# Changing a nanobody against ribosomal protein L22

The target is the 60S ribosomal protein L22 from Candidatus Bathyarchaeota.

Target sequence: MEITVDASELKDEGKEVIQGLADFMKEKTRAEVTNESNKVKVKGETITVTKKYLRVLVKKYLHKAELKEYYRVISGDEDTLKIKERKIEED

Starting nanobody, numbered sequentially along the chain: EVQLVESGGGLVQTGGSLRLSCTASGSLSSLDTMGWYRQVPGTQYELVAGITSTGTTTYEDSVKGRFTISRDNAKNTLYLQMNSLKPEDTGMYYCAGHNKRIQGVSWGQGTQVTVSS

Folding the sequences together gives this model.
């Protein structure tokens, strides 16, 4: 099973933020995790590599990185999650 | 959160048998899919065997016919019966369980299995 987390919109937060996400997901899933072109790919068995669990992990990571107020996680195409910037209404 | 504790590892000769146990601090009913992983340090983790809450099992090809996973919800325990052990079965064995309510995974601390020639 391979699930992609598209972190392209985190690009402006820095490479360390996206690599930190990859490291966090590797620690929690004990799966094979790669980070290329701001896409974090998680490949492993379905006990830990499921869309529902990975969504929870991304949300936890955004909270730990103090980014939860600025980003959210949405479902993308099959086996893809996307991190999207929250829209802030301007006065 | 459910804690998992493994036991039953040890040193055994080729062709021998071991039975691993994994006891949960809470009810196993909170864990929908459970499994046994193994790792030789410095390598990737390998799912050896898995079992769903309905009893459906899966096995890694190299252990089929030799290993049997089972779960006893009344005893809050997951088992791995390992027969006809080979040196390549050597590694640290971890119990894992997925919690369907919170979408979390619990891991044990591991039990060492060493199979000598």
């Amino acid at each position: 099973m391979e699930i992609t987390v598209d972190a392209s919109e985190l690009k402006d937060e820095g490479k360390e933020v996206i690599q930190g996400l990859a490291d966090f997901m590797k620690e929690k899933t004990r799966a094979e995790v790669t980070n290329e072109s701001n896409k974090v790919k998680v490949k492993g068995e379905t006990i830990t590599v499921t869309k529902k669990y990975l969504r929870v992990l991304v949300k936890k990571y955004l909270h730990k990185a103090e980014l939860k107020e600025y980003y959210r996680v949405i479902s993308g195409d099959e086996d893809t999650l996307k991190i999207k910037e929250r829209k802030i209404e301007e006065d | 959160e459910v804690q998992l504790v493994e036991s039953g590892g040890g040193l055994v000769q080729t062709g021998g048998s071991l039975r691993l146990s994994c006891t949960a601090s809470g009810s196993l009913s909170s864990l929908d899919t459970m499994g046994w992983y193994r790792q030789v340090p410095g390598t990737q983790y390998e799912l050896v065997a898995g079992i769903t809450s309905t009893g459906t099992t899966t096995y890694e090809d190299s252990v089929k016919g030799r290993f049997t996973i089972s779960r006893d919800n009344a005893k809050n325990t997951l088992y791995l019966q390992m027969n006809s052990l080979k040196p390549e079965d050597t590694g640290m064995y971890y119990c894992a369980g997925h919690n369907k309510r919170i979408q979390g995974v619990s891991w044990g601390q591991g039990t060492q299995v060493t199979v000598s020639s």

All structures and effects on binding described here are computed predictions, not measurements.

## Mutant 1: Q103->N

Q103, in the nanobody's CDR3, rests against K52 on a target helix. Asparagine keeps its amide group but is one carbon shorter.

Predicted binding is essentially unchanged. N103 still reaches K52, which suggests that this contact does not need the full length of glutamine. The starting design remains the running best.

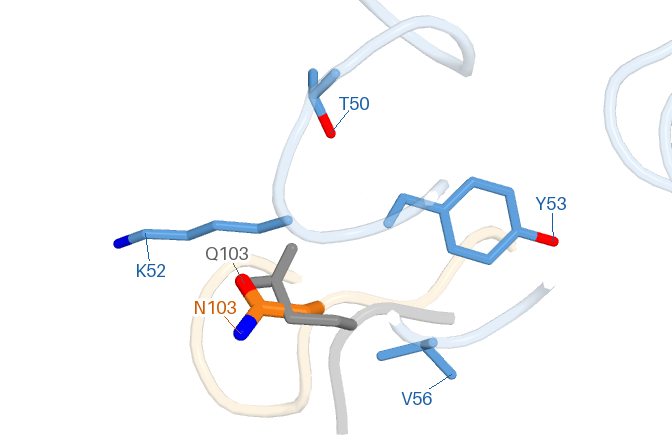
Q103->N near target T50, K52, Y53 and V56, with the old side chain in gray, the new one in orange and the target's residues in blue. These views use one predicted model apiece and draw its polar contacts as dashes; the description keeps to bonds found in a majority of the models.

## Mutant 2: G35->R and Q103->Y

G35, in CDR1, only grazes target I47, while Q103 lies against target K52. Both receive larger side chains.

Predicted binding is reduced, and the nanobody has no reliable placement on the target. Arginine may not fit where glycine sat, or the tyrosine ring may be awkward beside the helix, but the two cannot be separated here. Neither is kept.

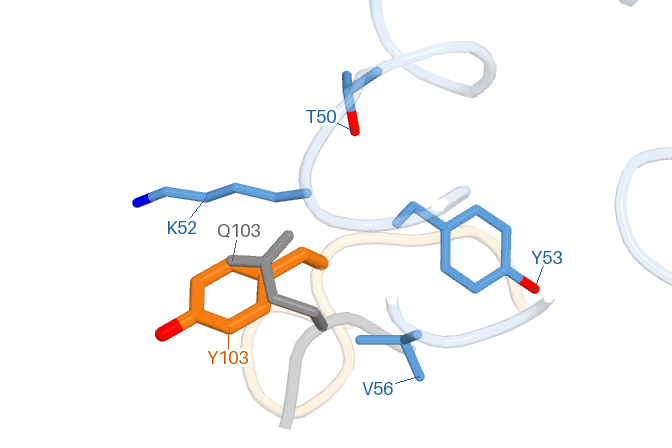
Q103->Y with target T50, K52, Y53 and V56.

## Mutant 3: T33->Q

T33, in CDR1, lies against I47 in a target loop. Glutamine is longer and more flexible than threonine.

This single change greatly improves predicted binding. Q33 keeps the I47 contact, also presses against target T46, and hydrogen-bonds to both the side chain and the backbone of T46. The extra reach probably brings its amide to polar groups that threonine could not use. This mutant becomes the running best.

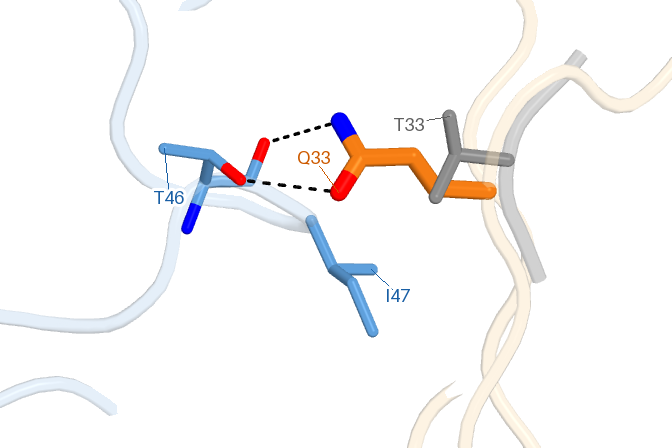
T33->Q with target T46 and I47.

## Mutant 4: Q33->L, G104->A and V105->D

Q33 hydrogen-bonds to target T46 and lies along T46 and I47. In CDR3, G104 just brushes target Y53, and V105 sits against target T48 and Y53.

Predicted binding is sharply reduced, with no dependable arrangement of the complex. Leucine cannot make glutamine's side-chain hydrogen bonds, and aspartate puts a charge where a nonpolar group was. Either could be costly, and the alanine may also contribute. All three changes are dropped.

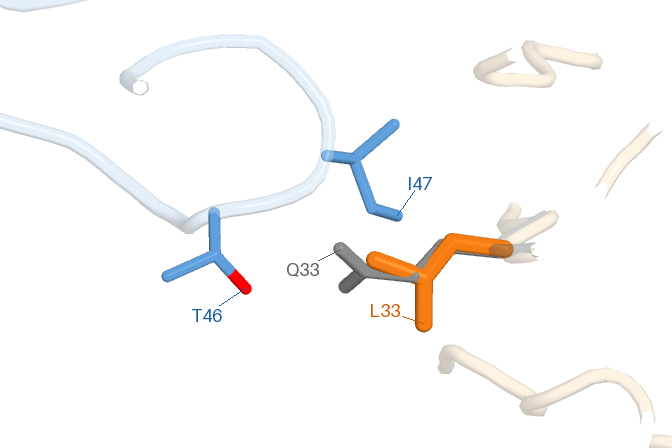
Q33->L, overlaid on the earlier design's pose, with target T46 and I47.

## Mutant 5: V105->L

V105 contacts target T48 and Y53. Leucine is also nonpolar, but it is longer and branches farther from the backbone.

The result is a large reduction in predicted binding, and the model cannot settle on a pose. With the surrounding CDR3 residues as they stand, the extra length may be hard to accommodate. The running best keeps V105.

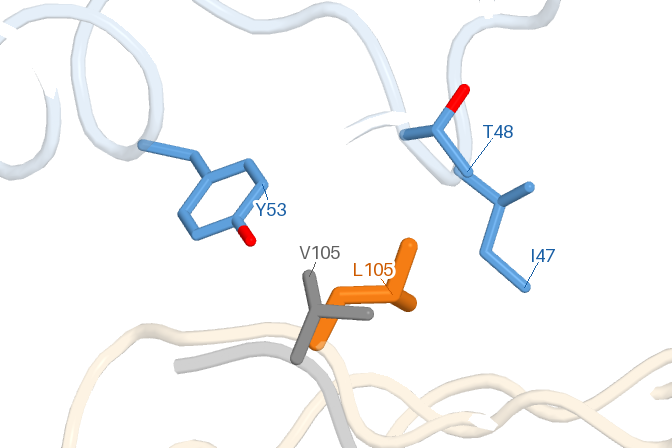
V105->L with target I47, T48 and Y53.

## Mutant 6: G35->S

G35 makes only glancing contact with target I47. Serine adds a small polar side chain.

Even this modest addition greatly reduces predicted binding and leaves the pose uncertain. The faint original contact does not explain so large an effect. Glycine may leave room for its neighbours or suit the local backbone shape, which would also fit the result with arginine. G35 stays.

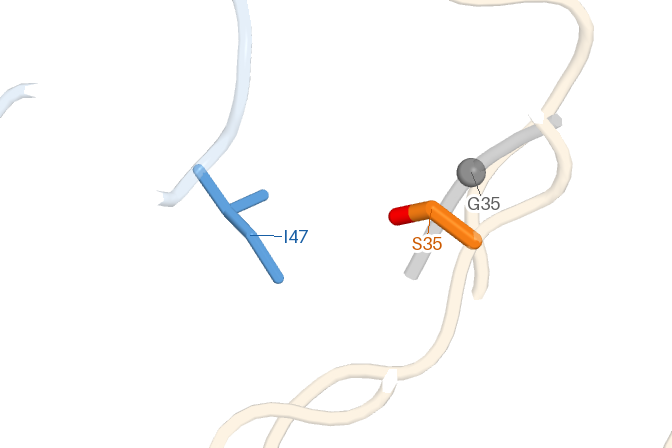
G35->S beside target I47.

## Mutant 7: H98->Y

H98, in CDR3, lies against target I47. Tyrosine offers a larger aromatic ring.

Predicted binding is strongly reduced. Y98 contacts target Y53 instead of I47, and other contacts shift with it. Q33 gains a hydrogen bond to the I47 backbone but loses its packing against T46 and its bond to the T46 backbone, while framework L47 of the nanobody parts from target I47. The larger ring seems to disturb the fit along this loop, and the change is discarded.

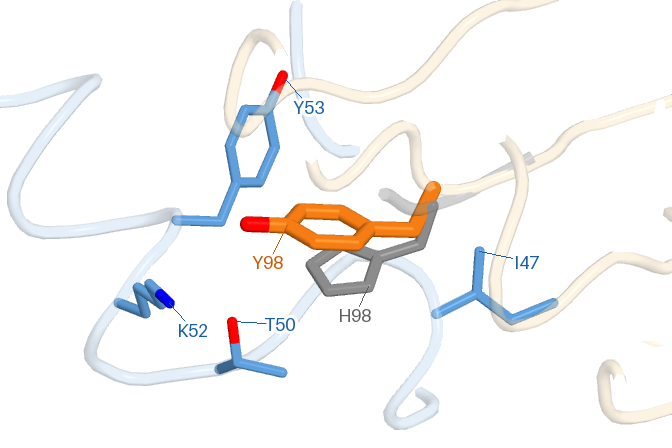
H98->Y with target I47, T50, K52 and Y53.

## Mutant 8: V105->A

Alanine trims the branches from V105, the residue that meets target T48 and Y53.

Predicted binding is much reduced, and no trustworthy pose emerges. A lone methyl group is probably too small to preserve that packing. The running best still differs from the start only by T33->Q.

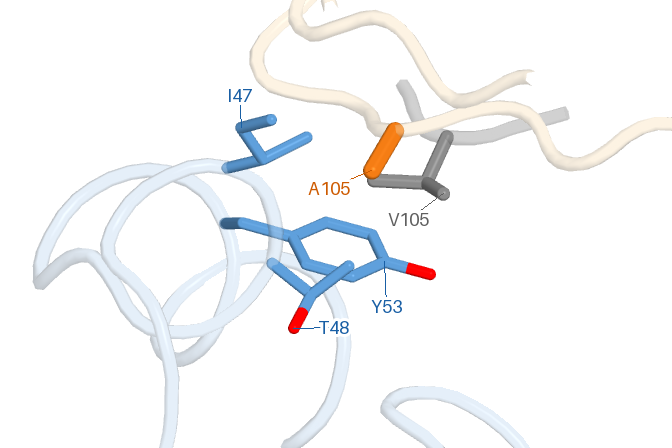
V105->A with target I47, T48 and Y53.

## Mutant 9: T58->N and V105->L

T58, in CDR2, has no consistent contact with the target. Its change is paired with leucine in place of V105, which touches target T48 and Y53.

The pair greatly reduces predicted binding and gives no reliable pose. V105->L does the same alone, so all we learn about N58 is that it does not compensate. Neither change is kept.

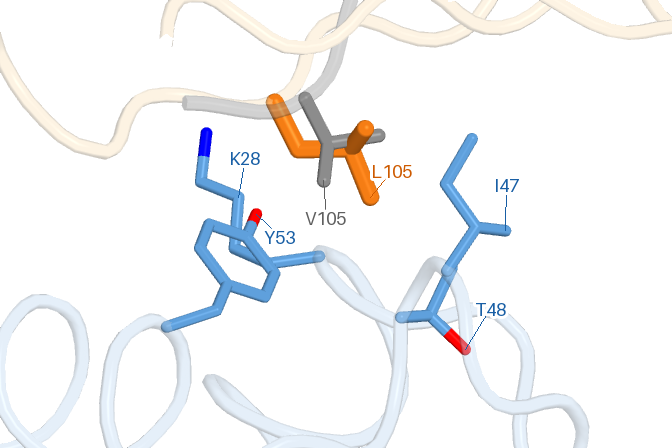
V105->L with target K28, I47, T48 and Y53.

## Mutant 10: G35->E and V105->W

G35, at the edge of target I47, gains an acidic side chain. V105, against target T48 and Y53, gains the largest aromatic one.

Predicted binding is heavily reduced, and the nanobody's position is uncertain. Crowding is plausible at either site, especially as even serine is unfavorable at 35. Both changes are set aside.

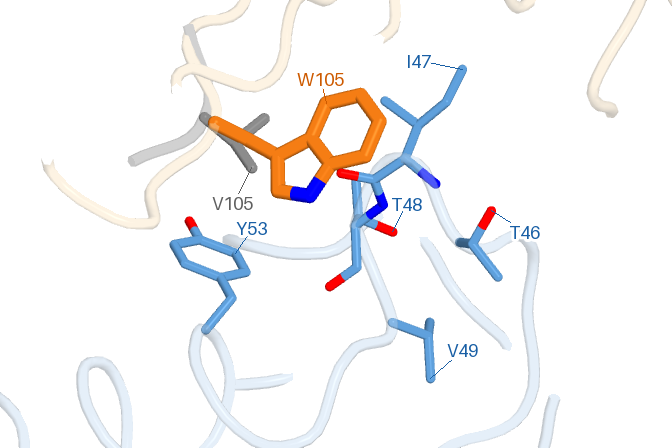
V105->W, overlaid on the earlier design's pose, with target T46, I47, T48, V49 and Y53.

## Mutant 11: M34->N and H98->Y

M34, in CDR1, barely reaches target I47, whereas H98 rests against it.

Here predicted binding is greatly reduced, with no dependable pose. Y98 is already unfavorable alone. Position 34 usually points into a nanobody's core, so a polar residue there might also unsettle the fold, but its effect is not isolated. The running best stays as it is.

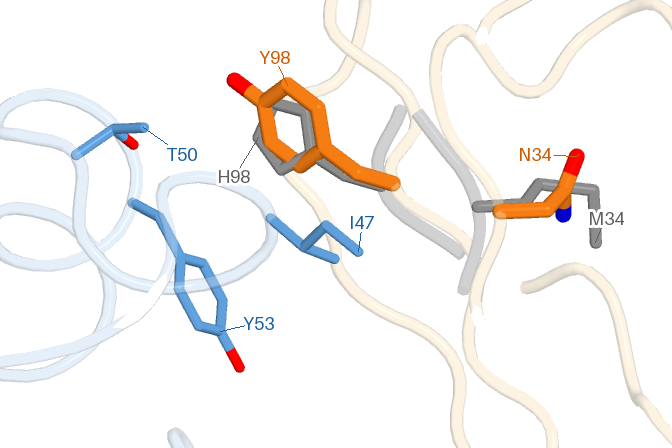
H98->Y and M34->N with target I47, T50 and Y53.

## Mutant 12: H98->N and G104->Y

H98 gives up the ring that lies against target I47 for a small amide. G104, which grazes target Y53, becomes aromatic.

Predicted binding is improved. N98 still contacts I47 and now hydrogen-bonds to its backbone, although Q33 loses its bond to the T46 backbone. Y104 touches Y53 as lightly as glycine did. The new bond is a likely reason for the gain, since a compact amide can approach a loop's backbone closely, but the changes are only tested together. Both join Q33 in the new running best.

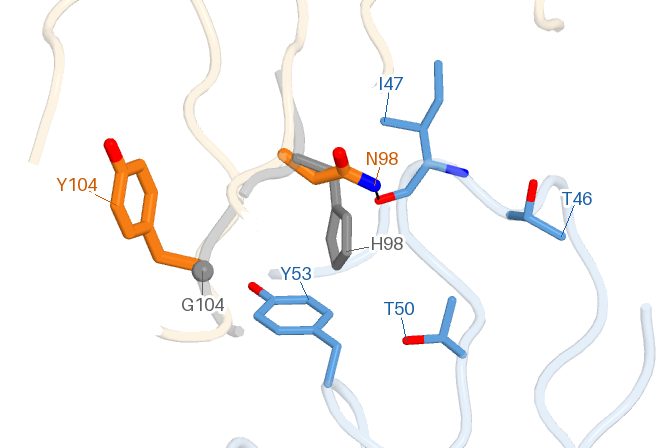
H98->N and G104->Y with target T46, I47, T50 and Y53.

## Mutant 13: K100->L, Y104->S and V105->L

All three changes lie in CDR3. K100 has no lasting target contact, Y104 skims target Y53, and V105 sits against target T48 and Y53.

Together they improve predicted binding. L100 stays clear of the target and S104 only brushes Y53, but L105 now spans I47, T48 and Y53. Elsewhere on the nanobody, framework Y37 meets target T48, framework Q44 hydrogen-bonds to target K26, and Q103 gains contact with Y53. N98 no longer packs against I47, though it keeps its backbone bond.

The same leucine is strongly unfavorable in mutant 5, where its neighbours are H98, K100 and G104. The altered loop may present it at a better angle, although no single change can take the credit. All three are carried into the running best.

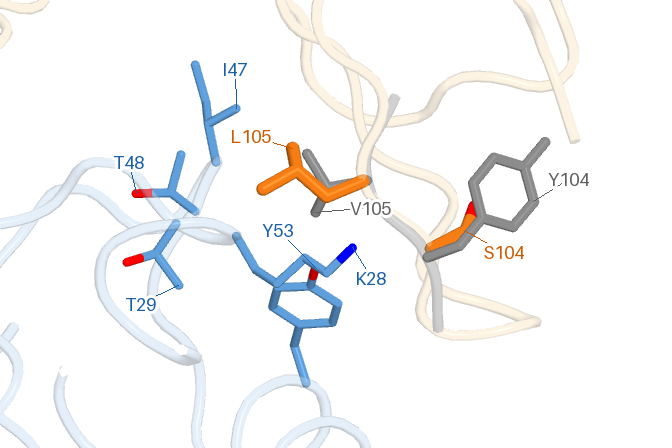
V105->L and Y104->S with target K28, T29, I47, T48 and Y53.

## Mutant 14: Q103->E, S104->D and L105->V

Q103 now lies along target K52, Y53 and V56 and hydrogen-bonds to the Y53 backbone. S104 grazes Y53, and L105 covers target I47, T48 and Y53.

A large reduction in predicted binding follows. E103 keeps K52 and V56 but loses Y53, D104 remains peripheral, and V105 falls short of I47. The contacts of Q33 with I47, Y37 with T48 and Q44 with K26 also disappear. Glutamate lacks glutamine's hydrogen-bond donor and valine fills less space, so both may loosen the interface. The nearby target lysine evidently does not make up for this. None of the changes is kept.

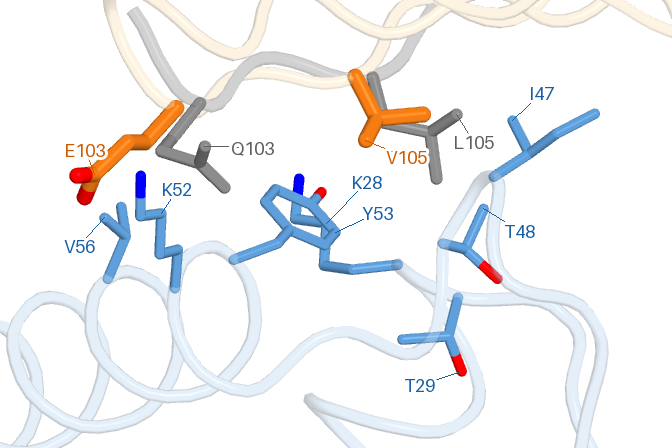
Q103->E and L105->V with target K28, T29, I47, T48, K52, Y53 and V56.

## Mutant 15: L105->Y

Tyrosine replaces the leucine that nestles among target I47, T48 and Y53.

Predicted binding is sharply reduced, and the model finds no convincing placement. A long, flat ring with a polar tip probably fits this spot less well than a branched aliphatic chain, even with target Y53 available as an aromatic partner. L105 stays.

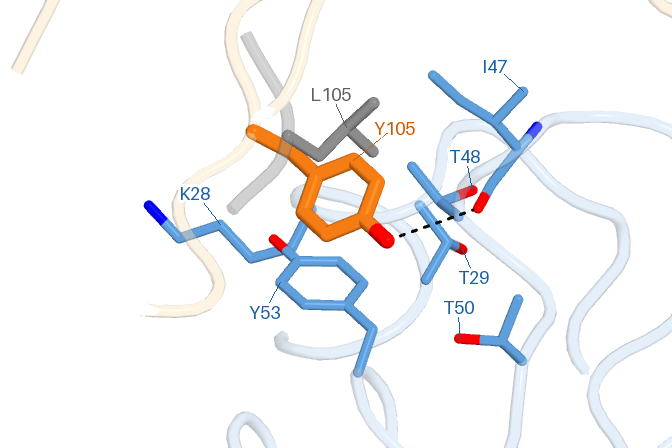
L105->Y with target K28, T29, I47, T48, T50 and Y53.

## Mutant 16: N98->L and L105->T

In the running best, N98 hydrogen-bonds to the backbone of target T46 and I47, and L105 contacts target I47, T48 and Y53.

These changes greatly reduce predicted binding and leave the pose unresolved. Leucine at 98 has no polar side-chain group to offer the loop, while threonine at 105 is shorter and more polar than leucine. Each site plausibly loses the chemistry it needs, and both changes are dropped.

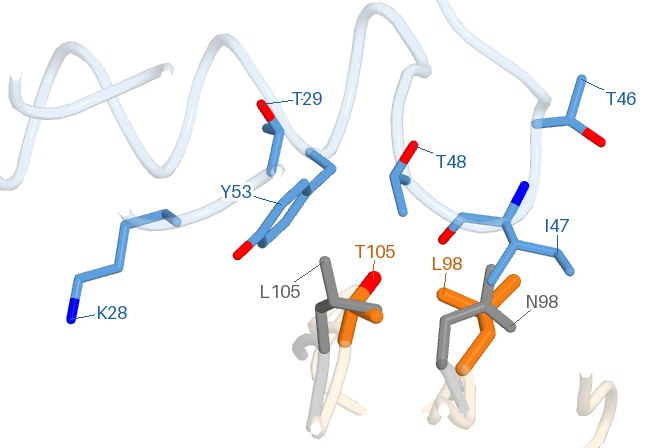
L105->T and N98->L, overlaid on the earlier design's pose, with target K28, T29, T46, I47, T48 and Y53.

## Mutant 17: Q33->T, N98->D and L105->D

Q33 and N98 both hydrogen-bond to the target's T46–I47 segment, and L105 lies against target I47, T48 and Y53. Position 33 returns to threonine, and the other two become acidic.

Predicted binding is far reduced, without a reliable pose. The mutant undoes the favorable glutamine, removes the amide donor at 98 and puts a charge into a nonpolar contact. Any of these could matter, and the running best is retained.

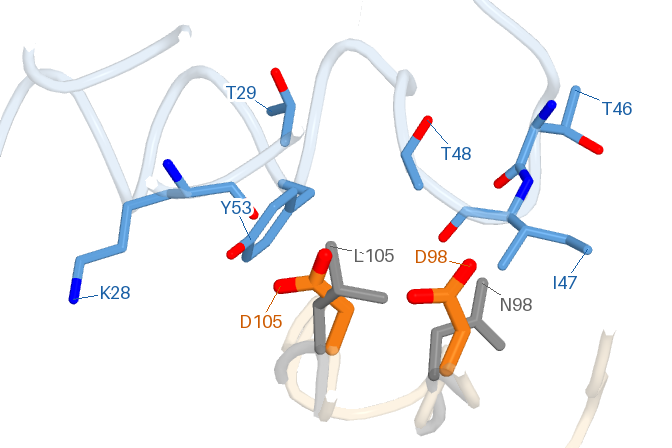
L105->D and N98->D, overlaid on the earlier design's pose, with target K28, T29, T46, I47, T48 and Y53.

## Mutant 18: Q103->R, S104->H and L105->F

Three consecutive residues grow larger: Q103 along target K52, Y53 and V56, S104 at the edge of Y53, and L105 against I47, T48 and Y53.

The outcome is a steep reduction in predicted binding, with the pose in doubt. Arginine may be repelled by K52, and phenylalanine may share tyrosine's difficulty at 105. Bulk at 104 is a weaker suspect, since mutant 12 accommodates tyrosine there. None is carried forward.

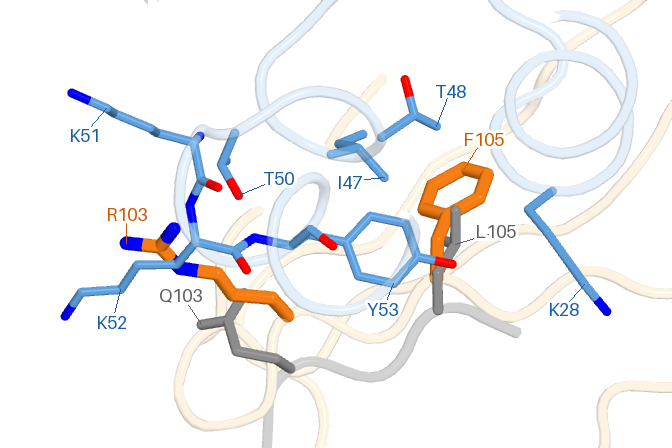
Q103->R and L105->F, overlaid on the earlier design's pose, with target K28, I47, T48, T50, K51, K52 and Y53.

## Mutant 19: N98->D, S104->N and L105->E

N98 bonds to the backbone of target T46 and I47, S104 lightly touches target Y53, and L105 fits against I47, T48 and Y53.

Predicted binding is greatly reduced, and no dependable complex emerges. Aspartate cannot normally donate a hydrogen bond to a backbone carbonyl, and glutamate would be costly to shield from water at 105. The role of N104 is unclear. These changes are also discarded.

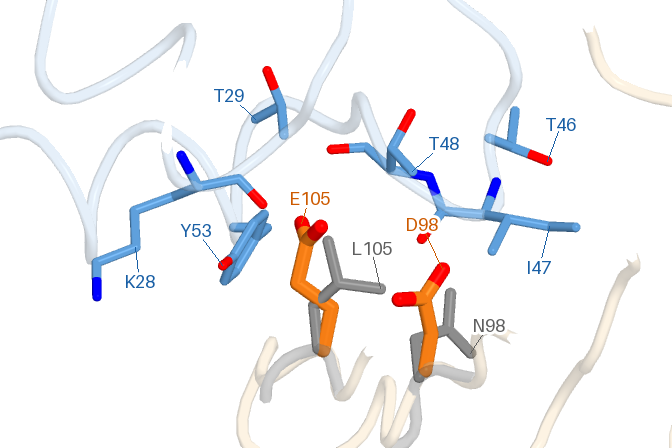
L105->E and N98->D, overlaid on the earlier design's pose, with target K28, T29, T46, I47, T48 and Y53.

## What this target wants from a binder

The best design overall is mutant 13, which differs from the start by T33->Q, H98->N, K100->L, G104->S and V105->L. Its predicted binding is greatly improved over the start, and its interface is modelled with confidence.

Final sequence: EVQLVESGGGLVQTGGSLRLSCTASGSLSSLDQMGWYRQVPGTQYELVAGITSTGTTTYEDSVKGRFTISRDNAKNTLYLQMNSLKPEDTGMYYCAGNNLRIQSLSWGQGTQVTVSS

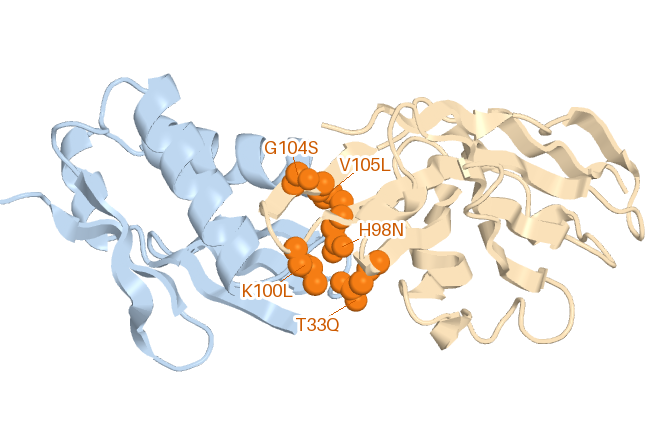
The whole final complex, with the target in pale blue, the nanobody in pale orange and the side chains that differ from the start as orange spheres.

Along the target's T46–I47 loop, the predictions favor neutral amides: a long one at nanobody position 33 to reach T46, and a short one at 98 to bond with the backbone. Q33 has the clearest support, because its gain comes from a single change. Another amide, Q103, lies along the helix at target K52, Y53 and V56.

Between loop and helix, the predictions favor a medium-sized aliphatic side chain at 105, against target I47, T48 and Y53. Valine suits the original CDR3, while leucine is favored only alongside N98, L100 and S104. Positions 100 and 104 make little or no direct contact and may act through the loop's shape.

The framework carries the rest of the modelled interface, though none of these residues is varied here. Nanobody W107 hydrogen-bonds to the backbone of target K28 and contacts R30 and T48. The aromatic Y45 and Y94 also lie against target R30, Y37 meets T48, L47 touches E45 and I47, and Q44 bonds to K26.

The predictions argue against replacing G35, placing tyrosine at 98, or putting alanine or tyrosine at 105. Charges at 98, 103 or 105, and other large rings at 105, also appear unfavorable, although that evidence comes only from mutants with several changes.